The target was 2-oxoadipate dioxygenase/decarboxylase, or possibly one domain of it.

Target sequence: MNTVEIFDALWKEYTERTPSAQKIKDLFITKGNNVFNDHVAFRTFDDERVNIEVLATPFIKAGYKECGDYHFEKKKLYAKHYEHATDKDAPRVFISQLLTKEFSNDLQETVKNMIDAIPSENLNPQELVFKGRLWEQPSFDVYEKLQEETEYAAWLYVNGFCSNHFTVDVNKLDTFNSLQEVNEFVKENGFKMNTSGGEIKGTPAEFLEQSSILADTIPVAFKEITKEITSCYYEFSFRHPMQNGELYSGFIAGSADKIFESTDMKLQDK

Starting minibinder sequence: NALLEEYKERLREVYDRLVEELKGLPPEERRKRFIEQALAAFKALLLEMFAIEPNEALGEMFADYFFELVDEFDDQ

Predicted complex (target, then binder):
Amino acid sequence: MNTVEIFDALWKEYTERTPSAQKIKDLFITKGNNVFNDHVAFRTFDDERVNIEVLATPFIKAGYKECGDYHFEKKKLYAKHYEHATDKDAPRVFISQLLTKEFSNDLQETVKNMIDAIPSENLNPQELVFKGRLWEQPSFDVYEKLQEETEYAAWLYVNGFCSNHFTVDVNKLDTFNSLQEVNEFVKENGFKMNTSGGEIKGTPAEFLEQSSILADTIPVAFKEITKEITSCYYEFSFRHPMQNGELYSGFIAGSADKIFESTDMKLQDK
Amino acid sequence: NALLEEYKERLREVYDRLVEELKGLPPEERRKRFIEQALAAFKALLLEMFAIEPNEALGEMFADYFFELVDEFDDQ
């Protein structure tokens, strides 16, 4: 599959779980914009059958190259991002994996059983991101237990390896000059922003600002009961030039926090 | 690594400025202000380095340089 075919298929599936995304995209188009994606994000586990490198397979085949890597200490995630080698309008691909060994034995066993249950014909690296949930109908009791430890694993348990979110490239929305203007437009059209930790995450000094709508909810048929569960959100990003004049192309990671903490501790000893 | 050397030079410039600006303060206050301002500059520069190249090993080497400057300040 080429990049257009890949992201058209991913978008179609994503909007079934995130209907607000299509509505907002249509509003941007009606305002006179061409809508480009800054990135598309995926979640997985660190099991070698389904890890970052495995999920990256269809993108590498389509001409993507590995670029940055990231460590999120609090969330216990490792991530990589990929960029198309020649198409500057193609979305970045961000793939994170949960470091399952840093969680309870119960979580580790649940994750192993999920992946062991995938039929071998469905473990094709080229297809994993298109097939959604590949294991049995989820249990609500298991979902709640996963969510107590990490929302990341609970989301995966319900949704599988499909796209977690799409992010609009605000730099390419010609009718807006800032992320704040995009947020105001989206709110004026009846959508609510995620304000947890502030409406805008990041700063111009960090070269990347991001915002999102509140996640949609969808009905999920668990073994025990059908529940309305948080699905996905549409995200917006605005990138800023670095000192050399180039736009920042990476992501903000918590790895600097570890260096900050060790530096603060070492200064106390002096 | 050219990136690390560029950022070491920028932190050195901050060091030199602070040494001059804090001249004449009592030693304990001078050190307190130096640490506060140099640490803030280090953290801002580290974020810039990570925006260009998110490499923890380079970040740790830059932190080592920050502590070399703290030691240099204390040796005055």

All structures and binding outcomes described here were predicted by computation, and none was measured in an assay.

Trial 1 changed the binder's Leu46 to Met, Ala51 to Trp, Ile52 to Tyr and Phe67 to Met. Following these substitutions, predicted binding was essentially unaltered. Neither version settled into a reliable position on the target, so there were no trustworthy contacts to compare. The starting design remained the incumbent, the best design so far.

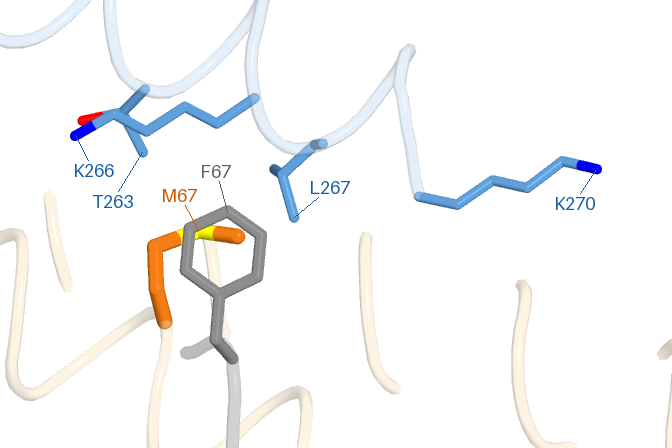
Phe67 to Met is shown with target Thr263, Lys266, Leu267 and Lys270, with the old side chain gray, the new one orange and the target's residues blue. Throughout, dashed lines are the polar contacts of just the one model drawn; some don't hold up in repeat predictions, and the text doesn't count them.

Trial 2 changed Leu39 to His, Ala44 to Ser, Leu46 to Tyr and Leu47 to Met, all in the binder's second helix. Relative to the incumbent, this was predicted to be a far better binder, and it became the new incumbent.

A well-defined complex now appeared. His39 hydrogen-bonded to target Thr263 and Asp264 and touched Leu267, while Ser44 bonded to the backbone of target Ala205 and sat against Phe207. Tyr46 lay on target Ala256 and Phe260, and Met47 nestled among target Glu206, Phe207, Tyr248, Ile252 and Phe260. Flexible methionine plausibly suited this largely aromatic patch, with the hydrogen bonds fixing the helix's alignment, but no single substitution could be credited.

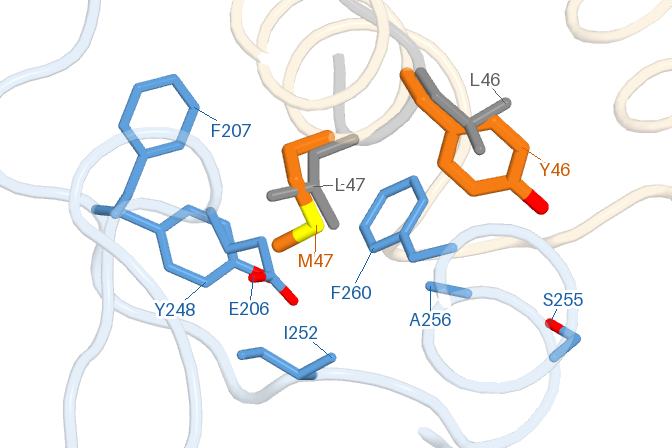
Leu47 to Met and Leu46 to Tyr are shown with target Phe207, Tyr248, Ala256 and Phe260, with the old binder laid onto the new pose.

Trial 3, Arg10 to Val in the first helix, was in sum a large predicted setback. Arg10 had hydrogen-bonded to target Gln243, whereas valine made no lasting contact with the target. A short, nonpolar side chain probably could not replace arginine's long reach and polar tip.

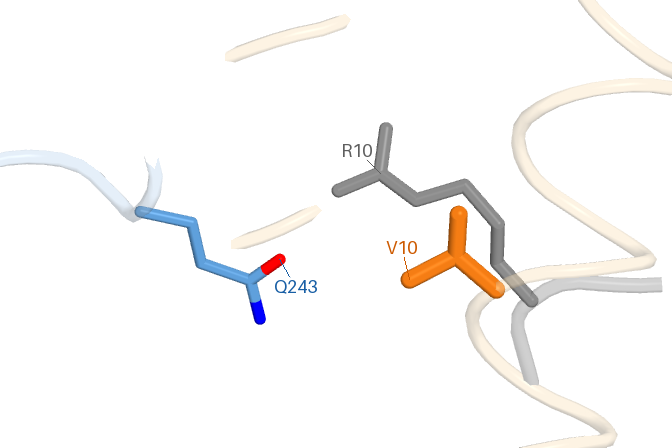
Arg10 to Val is shown with target Gln243.

In trial 4, the binder with Ala40 to Tyr, Phe42 to Gln, Phe67 to Thr and Asp71 to Asn was expected to bind far less avidly than the incumbent. Tyr40 made fuller contact with target Ala205 than alanine had, but Gln42 traded phenylalanine's packing against target Ile259, Phe260 and Thr263 for a hydrogen bond to Thr263. In the third helix, Phe67 had covered target Thr263, Lys266, Leu267 and Lys270, while Thr67 only grazed Thr263 and Lys266. Asn71 reduced a salt bridge with target Lys270 to a hydrogen bond.

Elsewhere, the binder's Lys43 lost its salt bridge to target Asp264, and Ser44 lost its backbone bond. New contacts from binder Glu48 and Phe66 apparently could not offset these losses.

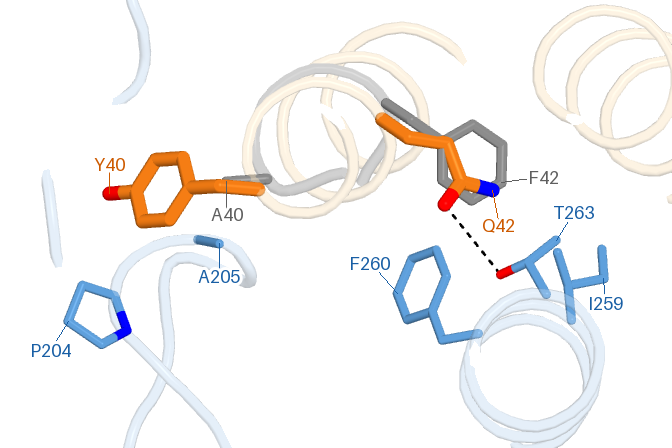
Phe42 to Gln and Ala40 to Tyr are shown with target Ala205, Ile259, Phe260 and Thr263.

Trial 5 swapped Phe42 to Asn and Phe67 to Val into the incumbent, which severely impaired predicted binding. The binder no longer docked convincingly. Both rings had rested on the target's helical stretch from Ile259 to Lys270, and the smaller replacements presumably covered too little of it, though their separate effects were unresolved.

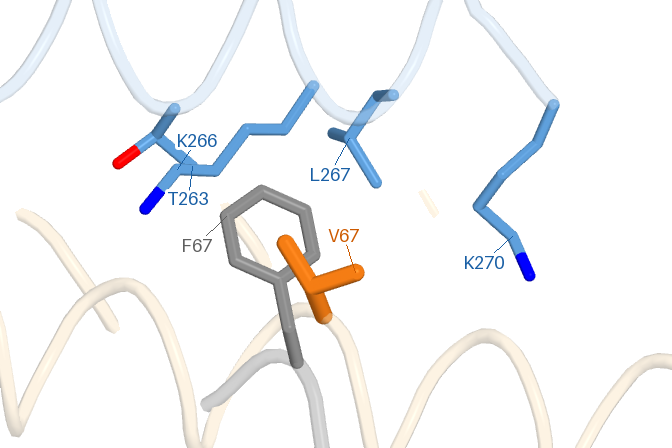
Phe67 to Val is shown with target Thr263, Lys266, Leu267 and Lys270.

Following Ser44 to Ile in trial 6, predicted binding was greatly reduced. The placement of the whole binder became uncertain. Serine had fitted beside target Phe207 while bonding to the backbone of Ala205. Isoleucine has no hydroxyl and is bulkier, so it may have both removed that bond and crowded the site.

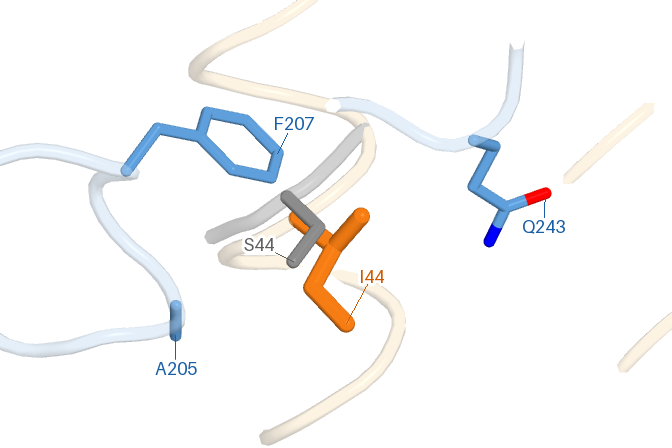
Ser44 to Ile is shown with target Ala205, Phe207 and Gln243.

Relative to the incumbent, Ile52 to Pro in trial 7 made a poorer predicted binder. Neither residue touched the target consistently, so the contacts did not explain the result. Proline lacks a backbone amide hydrogen and may have distorted this end of the second helix.

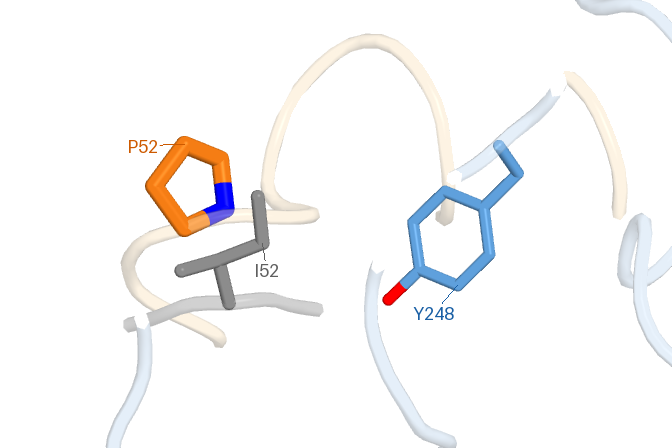
Ile52 to Pro is shown with target Tyr248.

Trial 8, Phe67 to Leu, amounted to a predicted improvement and was carried forward. Leucine kept phenylalanine's contacts with target Thr263, Lys266, Leu267 and Lys270, so an aromatic ring was not essential here. The binder's Phe66 gained contact with target Thr263, and Val70 with target Leu267 and Lys270. Meanwhile, His39 lost its hold on Thr263 and its packing against Asp264. The smaller side chain may have let the third helix settle closer.

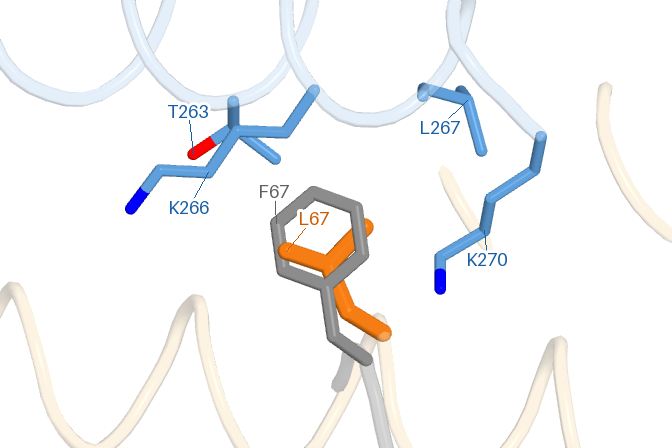
Phe67 to Leu is shown with target Thr263, Lys266, Leu267 and Lys270.

In trial 9, the binder with Ile35 to Arg and Leu67 back to Phe was expected to bind more avidly than the incumbent, and replaced it. Both positions kept their partners, with Arg35 resting on target Leu267 as isoleucine had. Binder Lys43 gained a salt bridge to target Glu206, His39 switched its hydrogen bond from target Asp264 to Thr263, and Phe66 let go of Thr263.

This design differed from that of trial 2 only by Arg35, which pointed to arginine as the useful change. Its long stem can lie on a leucine while its charged tip stays in water.

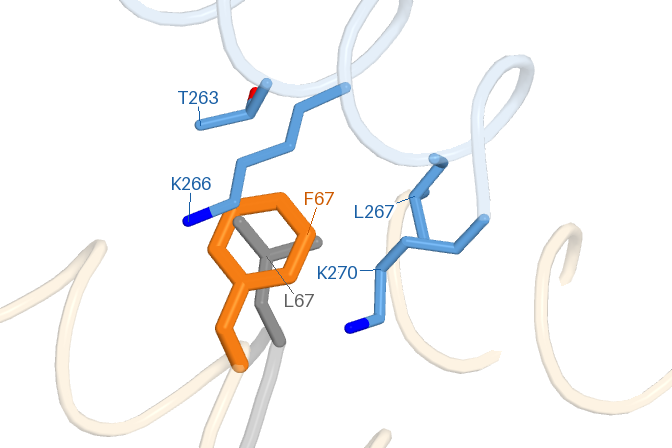
Leu67 to Phe is shown with target Thr263, Lys266, Leu267 and Lys270.

Trial 10 swapped in Arg10 to Lys, Phe42 to Met, Tyr46 to Ile and Glu48 to Arg, which sharply impaired predicted binding. No dependable complex remained. In the incumbent, Phe42 and Tyr46 had both leaned on target Phe260, and Arg10 had bonded to target Gln243. Glu48 had touched target Phe207 and Met242 and bonded to the backbone of Gln243. Removing the rings, shortening residue 10 or reversing a charge could each have contributed.

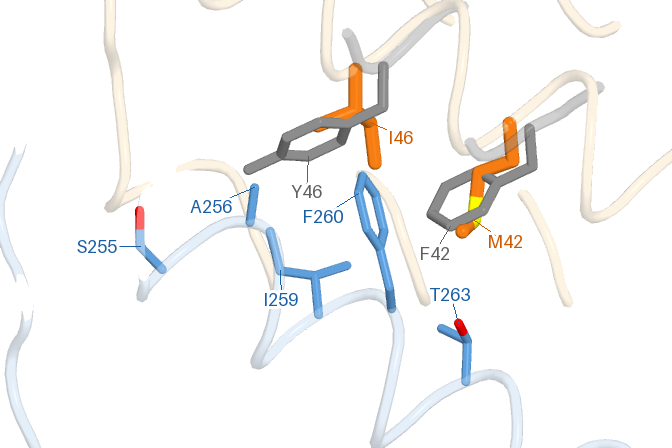
Tyr46 to Ile and Phe42 to Met are shown with target Ala256, Ile259, Phe260 and Thr263.

Following Lys43 to Glu in trial 11, modelled binding was much reduced. Lysine had lain along target Ala205, Glu206 and Phe260 and formed a salt bridge with Glu206. Glutamate kept only the Phe260 contact, and its negative charge was probably repelled by Glu206.

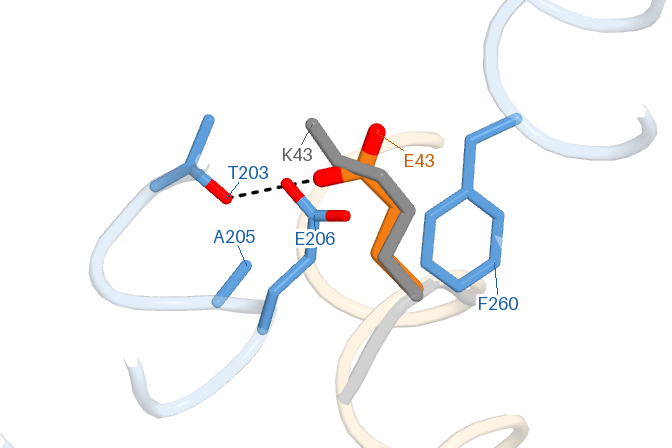
Lys43 to Glu is shown with target Ala205, Glu206 and Phe260.

Relative to the incumbent, Arg35 to Leu in trial 12 made a far poorer predicted binder. Leucine only brushed target Leu267, and the binder's Val70 lost its contact there too. Since isoleucine had reached Leu267 but also fared worse than arginine, hydrophobicity alone seemed insufficient, and length or charge may have mattered.

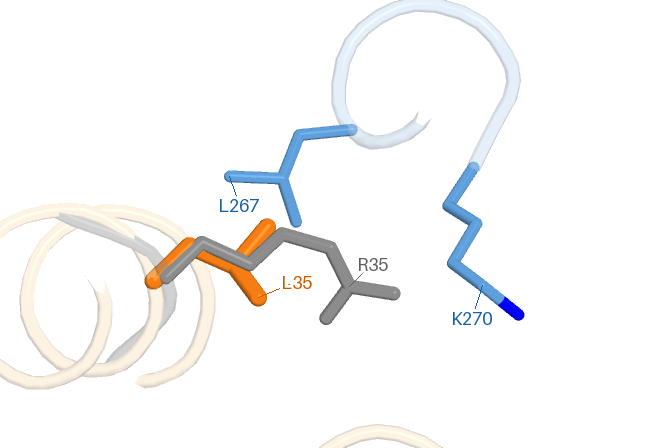
Arg35 to Leu is shown with target Leu267 and Lys270.

Trial 13, Glu48 to Ser with Phe67 to Ile, came out as a major predicted setback. The binder lost its defined position. Serine was probably too short to reproduce glutamate's contacts with target Phe207, Met242 and Gln243. Isoleucine branches nearer the backbone than leucine does and may have fitted poorly at position 67, but either substitution could have been responsible.

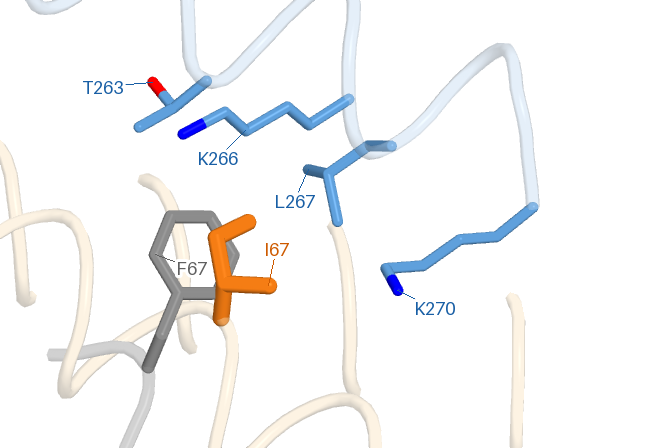
Phe67 to Ile is shown with target Thr263, Lys266, Leu267 and Lys270.

In trial 14, the binder with Arg31 to Phe, Lys43 to Met, Met47 to Val and Phe67 to Trp was expected to bind much less avidly than the incumbent. Phe31 lost arginine's hydrogen bond to the backbone of target Lys270. Met43 kept lysine's packing but not its salt bridge. Val47 stayed in the aromatic patch, exchanging target Glu206 for Ile252, and Trp67 missed target Lys270. Binder Asp74 gained a salt bridge to Lys270, but the combined losses apparently outweighed it.

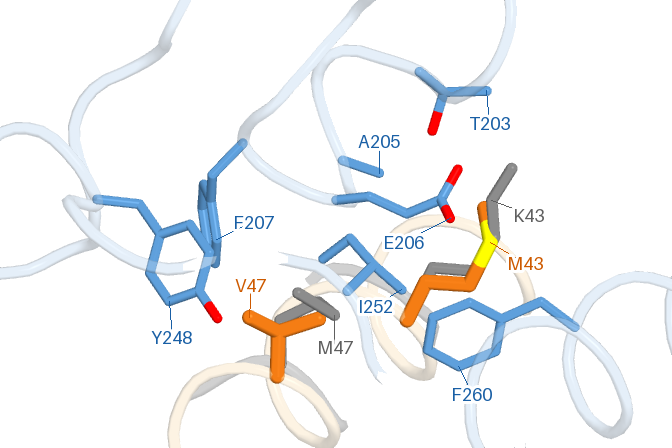
Met47 to Val and Lys43 to Met are shown with target Glu206, Phe207, Tyr248, Ile252 and Phe260.

Swapped into the incumbent in trial 15, Phe66 to Met greatly impaired predicted binding. Methionine kept phenylalanine's contact with target Leu267 and added Thr263, while the binder's Arg35 lost Leu267. These shifts hardly explained so large a drop, though the rigid ring may have helped hold its neighbors in place.

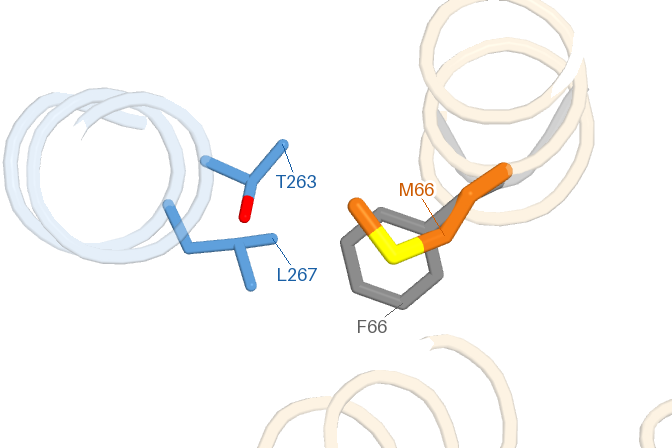
Phe66 to Met is shown with target Thr263 and Leu267.

The best design overall was that of trial 9, which carried Arg35, His39, Ser44, Tyr46 and Met47. It had a confidently modelled interface and was predicted to bind far better than the start.

Final sequence: NALLEEYKERLREVYDRLVEELKGLPPEERRKRFREQAHAAFKSLYMEMFAIEPNEALGEMFADYFFELVDEFDDQ

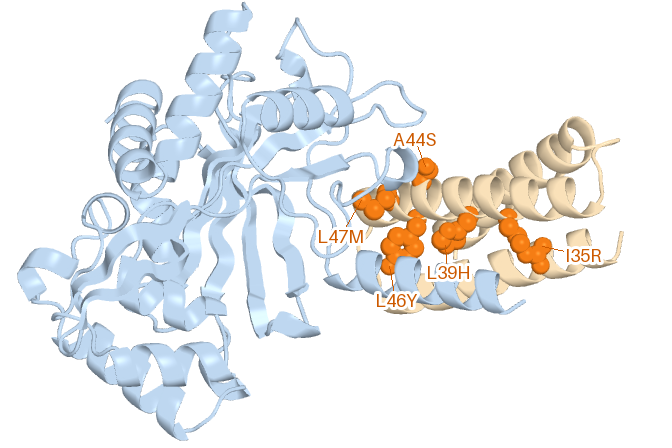
The whole final complex is shown with the target pale blue, the binder pale orange and the side chains that differ from the start as orange spheres.

The predictions favored a binder whose second helix covered target Phe207, Tyr248 and Phe260 with large hydrophobic side chains, here Phe42, Tyr46 and Met47, although these were never changed singly. Around target Leu267, they favored Arg35 and Phe66, with Leu or Phe at position 67. Single substitutions also supported a long hydrogen-bond donor at 10 for target Gln243, a positive charge at 43 for target Glu206, and a small hydroxyl side chain at 44 for the backbone of target Ala205. His39, Glu48, Arg31 and Asp71 supplied further polar contacts, with less direct evidence of their value.

The predictions argued against a negative charge at 43, nonpolar replacements at 10, 35 or 44, proline at 52, methionine at 66, and shrinking Phe42 and Phe67 together.